# Reading a nanobody interface, mutant by mutant

The nanobody in this tutorial covers a patch of β-strands and adjoining loops on a cyclic diguanosine monophosphate-binding protein from Pseudomonadota. The surface mixes nonpolar side chains with polar and acidic ones.

Target: MPTERRHFVRVAFDAPAFLATPSALIEVEVVDLSFKGALVRIASPSALRVGMHTQLSITLAVMEVGIIMTTEVAHIDGNQVGLLCRSIDLDSMTHLRRLIELQLNDPALLDREFKALVSV

Starting nanobody: QVQLQESGGGLVQAGGSLRLSCAASGTDIRNYVMGWYRQAPGKERELVAGISRRGNTLYADSVKSRFTISRDNAKNTVYLQMNSLKPEDTAVYYCAASRRYSADDMYWGQGTQVTVSS

Modelled complex:
Amino acid sequence: MPTERRHFVRVAFDAPAFLATPSALIEVEVVDLSFKGALVRIASPSALRVGMHTQLSITLAVMEVGIIMTTEVAHIDGNQVGLLCRSIDLDSMTHLRRLIELQLNDPALLDREFKALVSV
Amino acid sequence: QVQLQESGGGLVQAGGSLRLSCAASGTDIRNYVMGWYRQAPGKERELVAGISRRGNTLYADSVKSRFTISRDNAKNTVYLQMNSLKPEDTAVYYCAASRRYSADDMYWGQGTQVTVSS
Repeated sequence: MPTERRHFVRVAFDAPAFLATPSALIEVEVVDLSFKGALVRIASPSALRVGMHTQLSITLAVMEVGIIMTTEVAHIDGNQVGLLCRSIDLDSMTHLRRLIELQLNDPALLDREFKALVSV
Repeated sequence: QVQLQESGGGLVQAGGSLRLSCAASGTDIRNYVMGWYRQAPGKERELVAGISRRGNTLYADSVKSRFTISRDNAKNTVYLQMNSLKPEDTAVYYCAASRRYSADDMYWGQGTQVTVSS
């Protein structure tokens, strides 16, 4: 439990995601997202195991850009799965940094900017 | 019942190109995350590429920049364009589909052989 600053995005906007494992492709709901990793919700995580190497793809659907992380399953608690970020490419890092900055400074602005990108 | 049929495999020289197709029936792939896996003799099956319902992709490190996954929802078909092929790419390639937030709901094709000669 960090006792200092945290930089998380609470994902309340349209951000379709999937997790790729060595043997499965799983659609997931992203709950929280940070450079440390992600918390995702999966209806049936029974084929996942702690320590499993995975890749997480998140689509910022209205912007047609994405965030891709190489991840490791850190914990499984019911339908919630914690994913530890092992690496993230430069483009994904740029997109994630922008989202975190918006969440910290003005969460309502984050929602407005998504809608502005949909509008002509 | 979702059915996936791969085609386009074959024998190709190193450095060459090949395009795999995966035709789906029994459903509309618009509702599916699609992907390609491969299995070489004596090895475990591994991810090659995945593509979300909205078209976002991810690739195994070993194939980045050489392979391109795409989907044509109107034709209910997923493709894998494979360029700069290497002998290490020799494997049976499987199309895969997943619809739900469940690791247990994977559909697999029968596979198509790709053999890359040096």

All structures and binding effects here are computed predictions, not measurements. Residues are numbered sequentially along each chain, without an antibody numbering scheme. Each mutant changes only the nanobody, and is built on and compared with the best design so far.

## 1. S52L and R54M

Q: In CDR2, Ser52 rests against target Phe18, and Arg54 forms a salt bridge with target Asp14. What do S52L and R54M do?

A: The mutant is predicted to bind more weakly. Leu52 reaches target Pro16, Phe18 and Glu27, but Met54 finds no steady partner, and binder Asn56 loses its hydrogen bond to target Thr59. The added packing may not repay the polar losses.

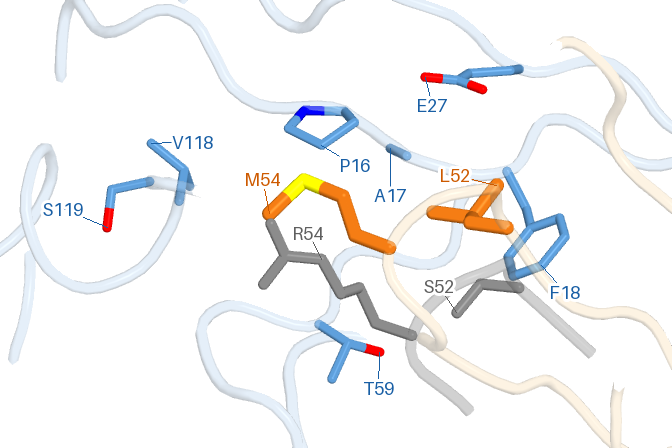
S52L and R54M near target Pro16, Phe18 and Glu27, with old side chains gray, new ones orange and target residues blue. Here and below, any dashes link polar atoms that lie close in one sampled model; the description keeps to bonds found in a majority of the models.

## 2. L58G and Y101H

Q: CDR2's Leu58 touches target Phe18, Gln55 and Ser57, while CDR3's Tyr101 meets target Glu27 and Val28. How do L58G and Y101H fare?

A: Predicted binding is about the same, and neither change is kept. Gly58 only grazes the surface, while His101 settles against target Ala43, perhaps offsetting the lost packing.

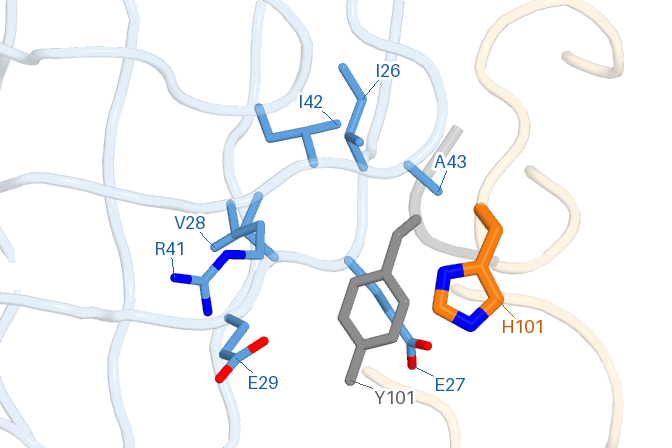
Y101H beside target Glu27, Val28 and Ala43.

## 3. R100F and D104W

Q: In CDR3, Arg100 brushes target Glu27, and Asp104 hydrogen-bonds to target Ser44 and Ser46. What follows from R100F and D104W?

A: This is expected to be a much weaker binder. No reliable bound structure emerges. Tryptophan may fit poorly beside the small serines, though either change could be responsible.

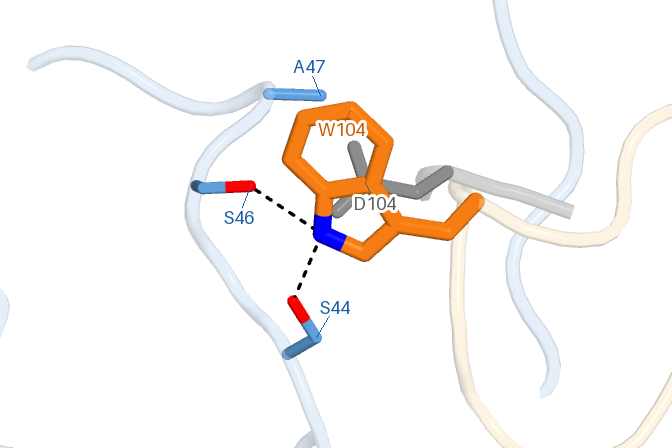
D104W with target Ser44, Ser46 and Ala47.

## 4. S52Y and R53L

Q: Ser52 lies on target Phe18, and its neighbor Arg53 pairs with target Glu27. What about S52Y and R53L?

A: Binding is predicted to be much weaker, with no dependable placement on the target. Leucine cannot form the salt bridge, and tyrosine may crowd target Phe18.

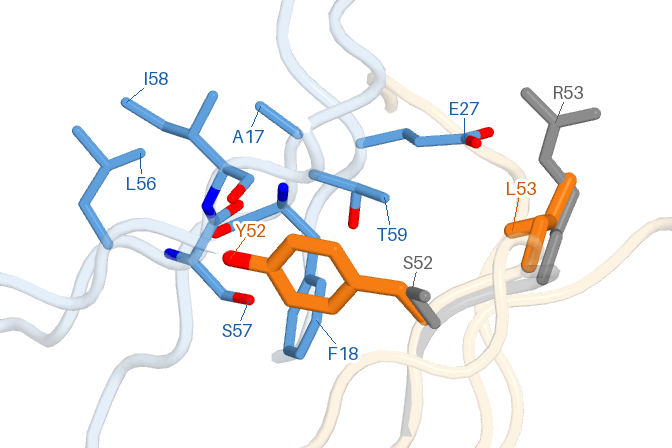
S52Y and R53L laid onto the earlier design's pose, near target Phe18 and Glu27.

## 5. V33L and Y101G

Q: CDR1's Val33 sits against target Phe18, Leu25 and Glu27, and Tyr101 against target Glu27 and Val28. What happens with V33L and Y101G?

A: The mutant is predicted to bind more tightly and becomes the best design so far. Leu33 keeps valine's partners and adds target Ile26, while Gly101 makes little contact. Longer reach across the nonpolar patch may help, as may a more flexible CDR3.

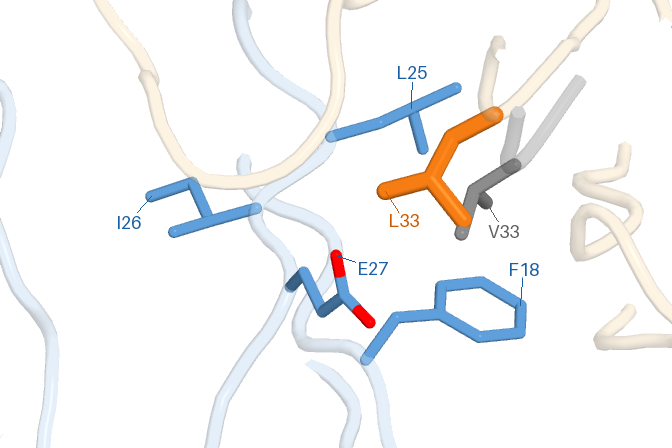
V33L among target Phe18, Leu25, Ile26 and Glu27.

## 6. L33T and R54L

Q: Leu33 now spans target Phe18, Leu25, Ile26 and Glu27, while Arg54 pairs with target Asp14. What do L33T and R54L do?

A: The result is expected to be a weaker binder. Thr33 hydrogen-bonds to target Glu27 but leaves Ile26, and Leu54 trades the salt bridge for contact with target Pro16. A small polar side chain at 33 probably covers the patch less well.

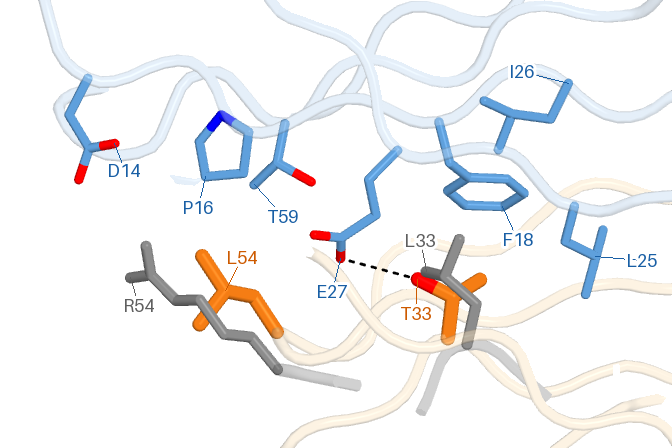
L33T and R54L with target Asp14, Pro16, Phe18 and Glu27.

## 7. G50R and R53L

Q: CDR2's Gly50 skims target Phe18, and Arg53 bridges to target Glu27. How do G50R and R53L fare?

A: The mutant is predicted to bind far more weakly. Arg50 meets target Phe18 and Leu25 and hydrogen-bonds to Ser57. However, Leu53 has no lasting partner, and binder Leu33 loses target Ile26 and Glu27. The missing salt bridge and disturbed packing may both count.

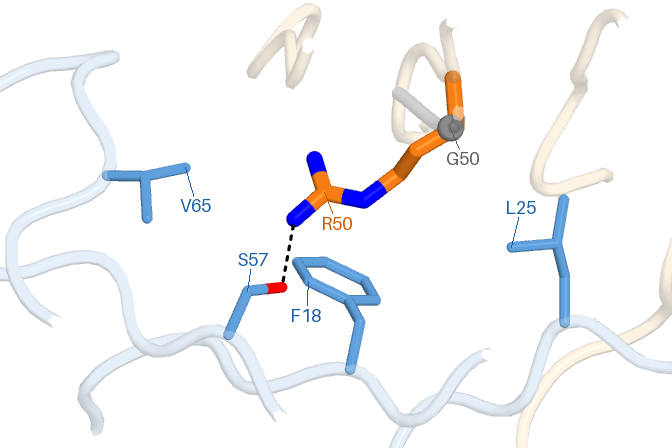
G50R near target Phe18, Leu25 and Ser57.

## 8. G50R and T57H

Q: Gly50 and CDR2's Thr57 lightly touch target Phe18, with Thr57 also near target Ser57 and Ile68. What if G50R comes with T57H?

A: A much weaker binder is expected, and its position is uncertain. Both mutants carrying Arg50 fare badly, suggesting limited room there, although neither tests it alone.

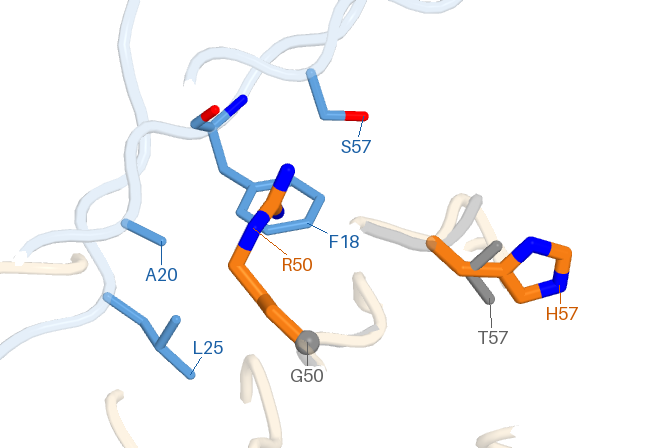
G50R and T57H laid onto the earlier design's pose, near target Phe18, Leu25 and Ser57.

## 9. L33V and S52N

Q: Leu33 covers target Phe18 and Leu25 through Glu27, and Ser52 shares Phe18. What follows from L33V and S52N?

A: Predicted binding weakens. Asn52 still touches target Phe18, but Val33 falls short of target Ile26, which suggests that leucine's length is useful.

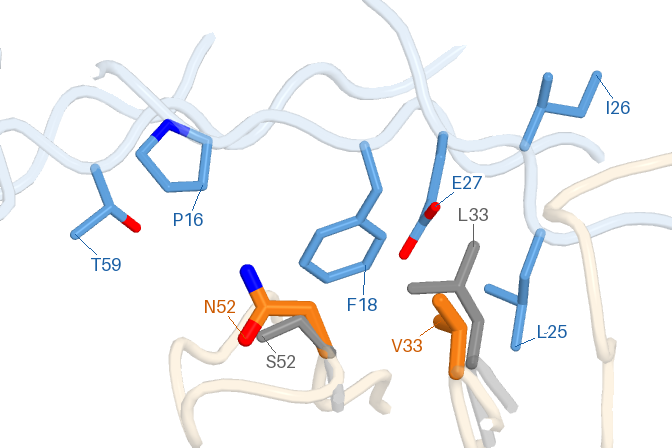
L33V and S52N with target Phe18, Leu25 and Ile26.

## 10. T57S and L58K

Q: Thr57 makes only glancing contact, while Leu58 lies against target Phe18, Gln55, Ser57 and Ile68. What about T57S and L58K?

A: This mutant is predicted to bind much more weakly. Binder Ser57 has no steady contact, and Lys58 exchanges target Gln55 and Ile68 for target Ile58 and Thr59. Binder Asn56 loses its hold on that threonine. A charge may be unwelcome on this largely nonpolar spot.

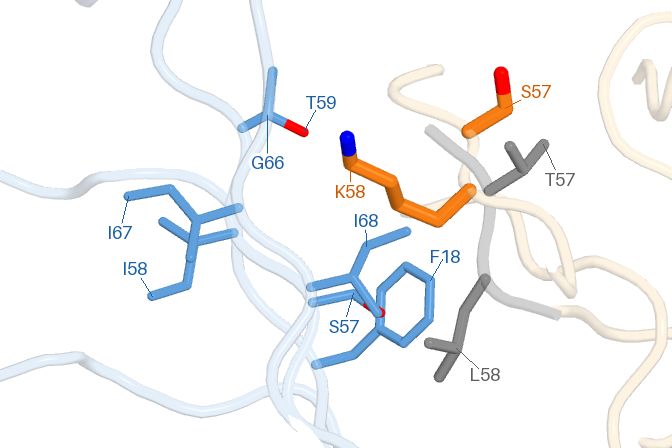
T57S and L58K near target Phe18, Thr59 and Ile68.

## 11. R54Y and S98N

Q: Arg54 pairs with target Asp14, and CDR3's Ser98 touches target Leu25 and hydrogen-bonds to its backbone. What do R54Y and S98N do?

A: The mutant is expected to be a stronger binder, and both changes carry forward. Tyr54 rests on target Pro16, while Asn98 keeps the backbone hydrogen bond. Aromatic rings often pack well against proline, which may outweigh an exposed salt bridge, though Asn98 could also contribute.

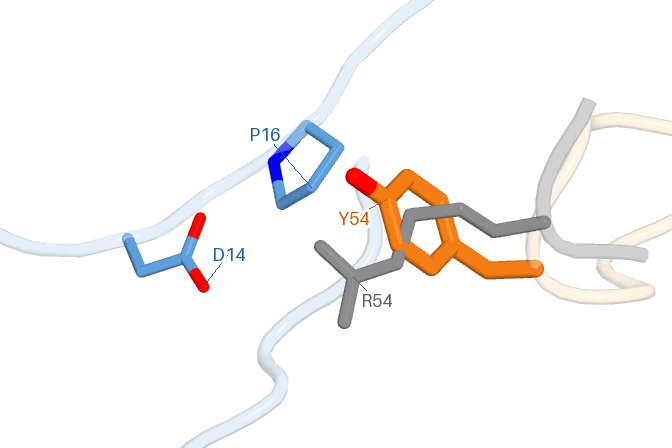
R54Y beside target Asp14 and Pro16.

## 12. L33I and A103L

Q: Leu33 covers target Phe18 and Leu25 through Glu27, while CDR3's Ala103 grazes target Ala24, Ile26 and Ala47. How do L33I and A103L fare?

A: Much weaker binding is predicted. Ile33 loses target Ile26, and Leu103 makes no stable contact. These modest differences do not explain so large a drop.

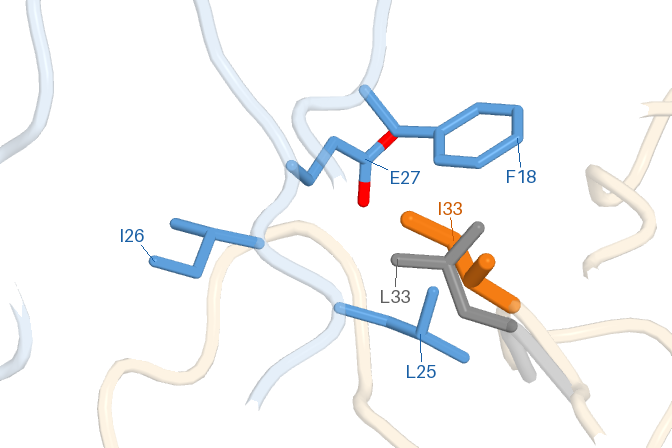
L33I with target Phe18, Leu25, Ile26 and Glu27.

## 13. L33T and G101T

Q: Leu33 holds the same patch, and Gly101 now shares a backbone hydrogen bond with target Ser44. What happens with L33T and G101T?

A: The mutant is predicted to bind more weakly. Thr33 retains only target Phe18 and Leu25, and Thr101 loses the backbone bond, merely brushing target Ala43. Threonine may resist a loop shape that glycine allows, and the lost packing may also matter.

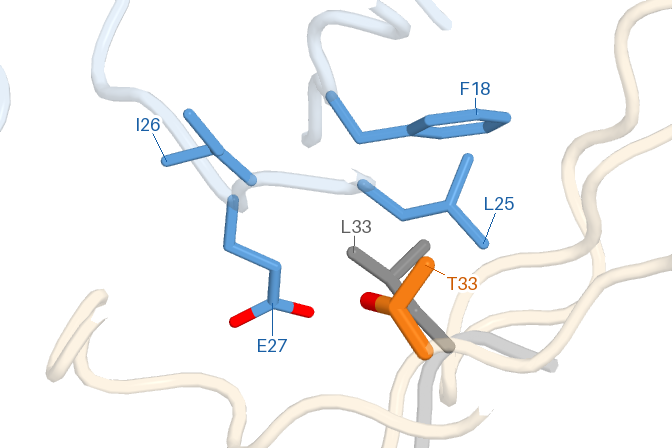
L33T near target Phe18, Leu25, Ile26 and Glu27.

## 14. Y59M and S102W

Q: The backbone of CDR2's Tyr59 hydrogen-bonds to target Gln55, and CDR3's Ser102 skims target Ile26 and Ser44. What about Y59M and S102W?

A: This is expected to be a weaker binder. Met59 keeps the bond, and Trp102 gains packing against target Ala43 and Ser44, so the contacts leave the decline unexplained.

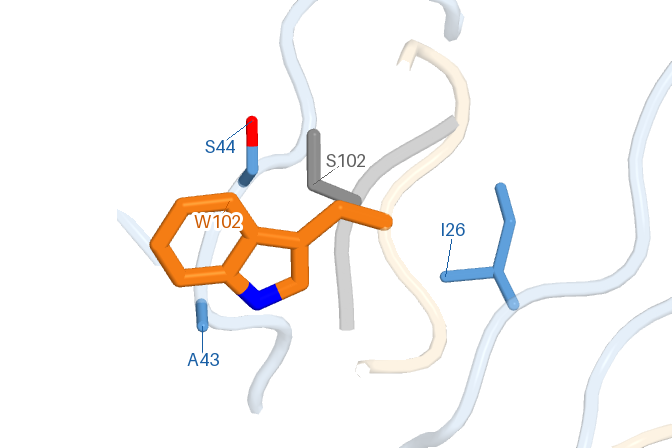
S102W beside target Ile26, Ala43 and Ser44.

## 15. L33A and Y59N

Q: With Leu33 on target Phe18 and Leu25 through Glu27, and Tyr59 bonded to target Gln55, what do L33A and Y59N do?

A: The mutant is predicted to bind far more weakly. Ala33 scarcely reaches target Leu25 and Glu27, and Asn59 loses the backbone bond. Alanine probably leaves a gap in the interface.

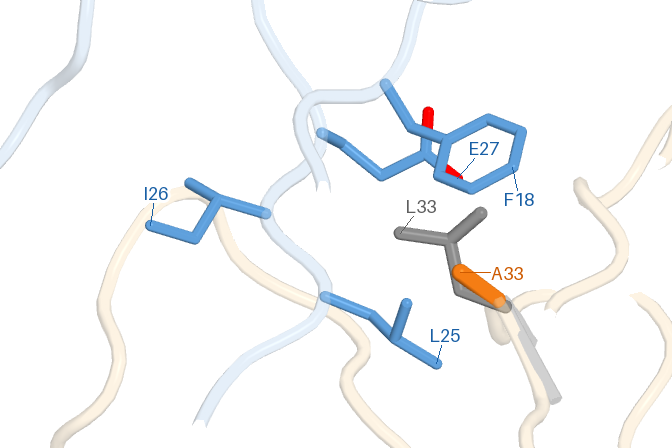
L33A among target Phe18, Leu25, Ile26 and Glu27.

## 16. L58I and R100G

Q: Leu58 contacts target Phe18, Gln55, Ser57 and Ile68, while Arg100 brushes target Ile26 and Glu27. What follows from L58I and R100G?

A: Tighter binding is predicted, making this the best design so far. Binder Ile58 nestles against target Phe18, Ala20 and Ile68, all nonpolar, and Gly100 forms a backbone-to-backbone hydrogen bond with target Glu27. Better-matched packing, a closer approach by CDR3, or both could explain the gain.

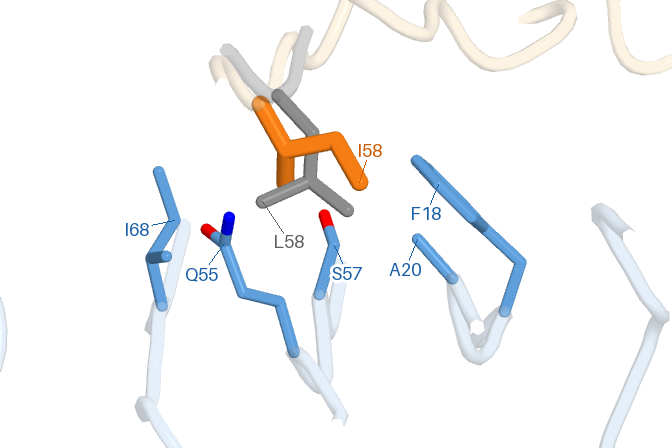
L58I with target Phe18, Ala20 and Ile68.

## 17. L33I and Y59N

Q: Leu33 still covers target Phe18 and Leu25 through Glu27, and Tyr59 still bonds to target Gln55. How do L33I and Y59N fare together?

A: Predicted binding is essentially unchanged, and the mutant is not kept. Ile33 loses target Ile26, while Asn59 preserves the backbone bond. Both changes seem tolerable here, which points toward A103L and L33A in mutants 12 and 15, although the backgrounds differ.

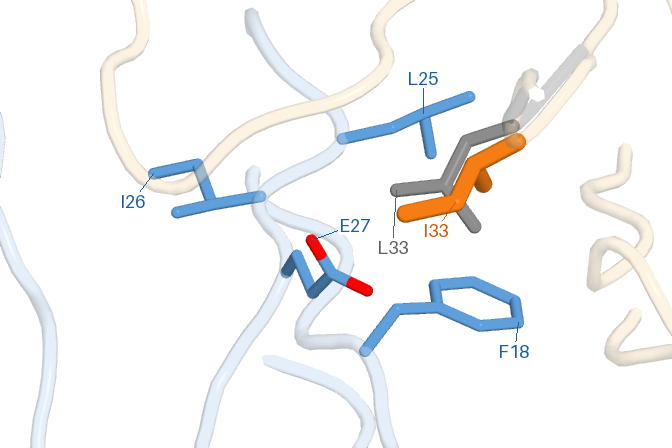
L33I beside target Phe18, Leu25, Ile26 and Glu27.

## What this target wants from a binder

The best design overall is mutant 16, carrying V33L, R54Y, L58I, S98N, R100G and Y101G. Its interface is confidently modelled, and it is expected to be a much stronger binder than the starting nanobody.

Final nanobody: QVQLQESGGGLVQAGGSLRLSCAASGTDIRNYLMGWYRQAPGKERELVAGISRYGNTIYADSVKSRFTISRDNAKNTVYLQMNSLKPEDTAVYYCAANRGGSADDMYWGQGTQVTVSS

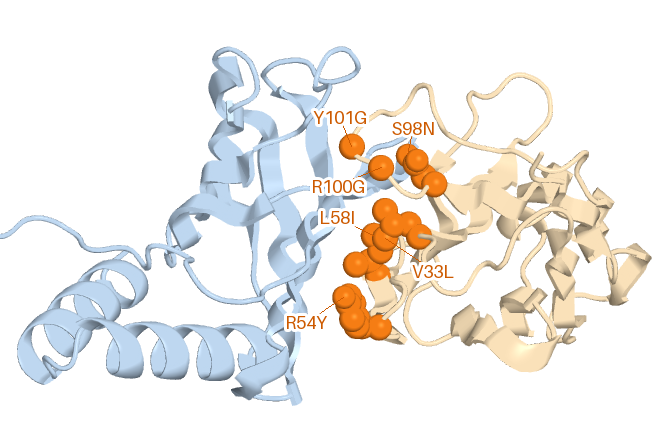
The final complex, with the target pale blue, the binder pale orange and side chains that differ from the start as orange spheres.

Because the changes come in pairs, individual preferences are inferences. The predictions favor nonpolar coverage around target Phe18, with binder Leu33 extending over target Leu25 and Ile26, and binder Ile58 over target Ala20 and Ile68. Tyrosine at binder position 54 suits target Pro16. In the framework, the unchanged Tyr37 hydrogen-bonds to the backbone of target Thr21 and Ala24, and Leu47 rests on target Ala20.

Around this core, the favored design pairs binder Arg53 with target Glu27, binder Asn56 with target Thr59, and binder Asn98 with the backbone of target Leu25. Glycines at binder positions 100 and 101 appear to let CDR3 bond directly to the target's backbone.

The predictions disfavor binders with alanine or threonine at 33, lysine at 58, leucine in place of Arg53, or added bulk at 50, 52 and 102 through 104.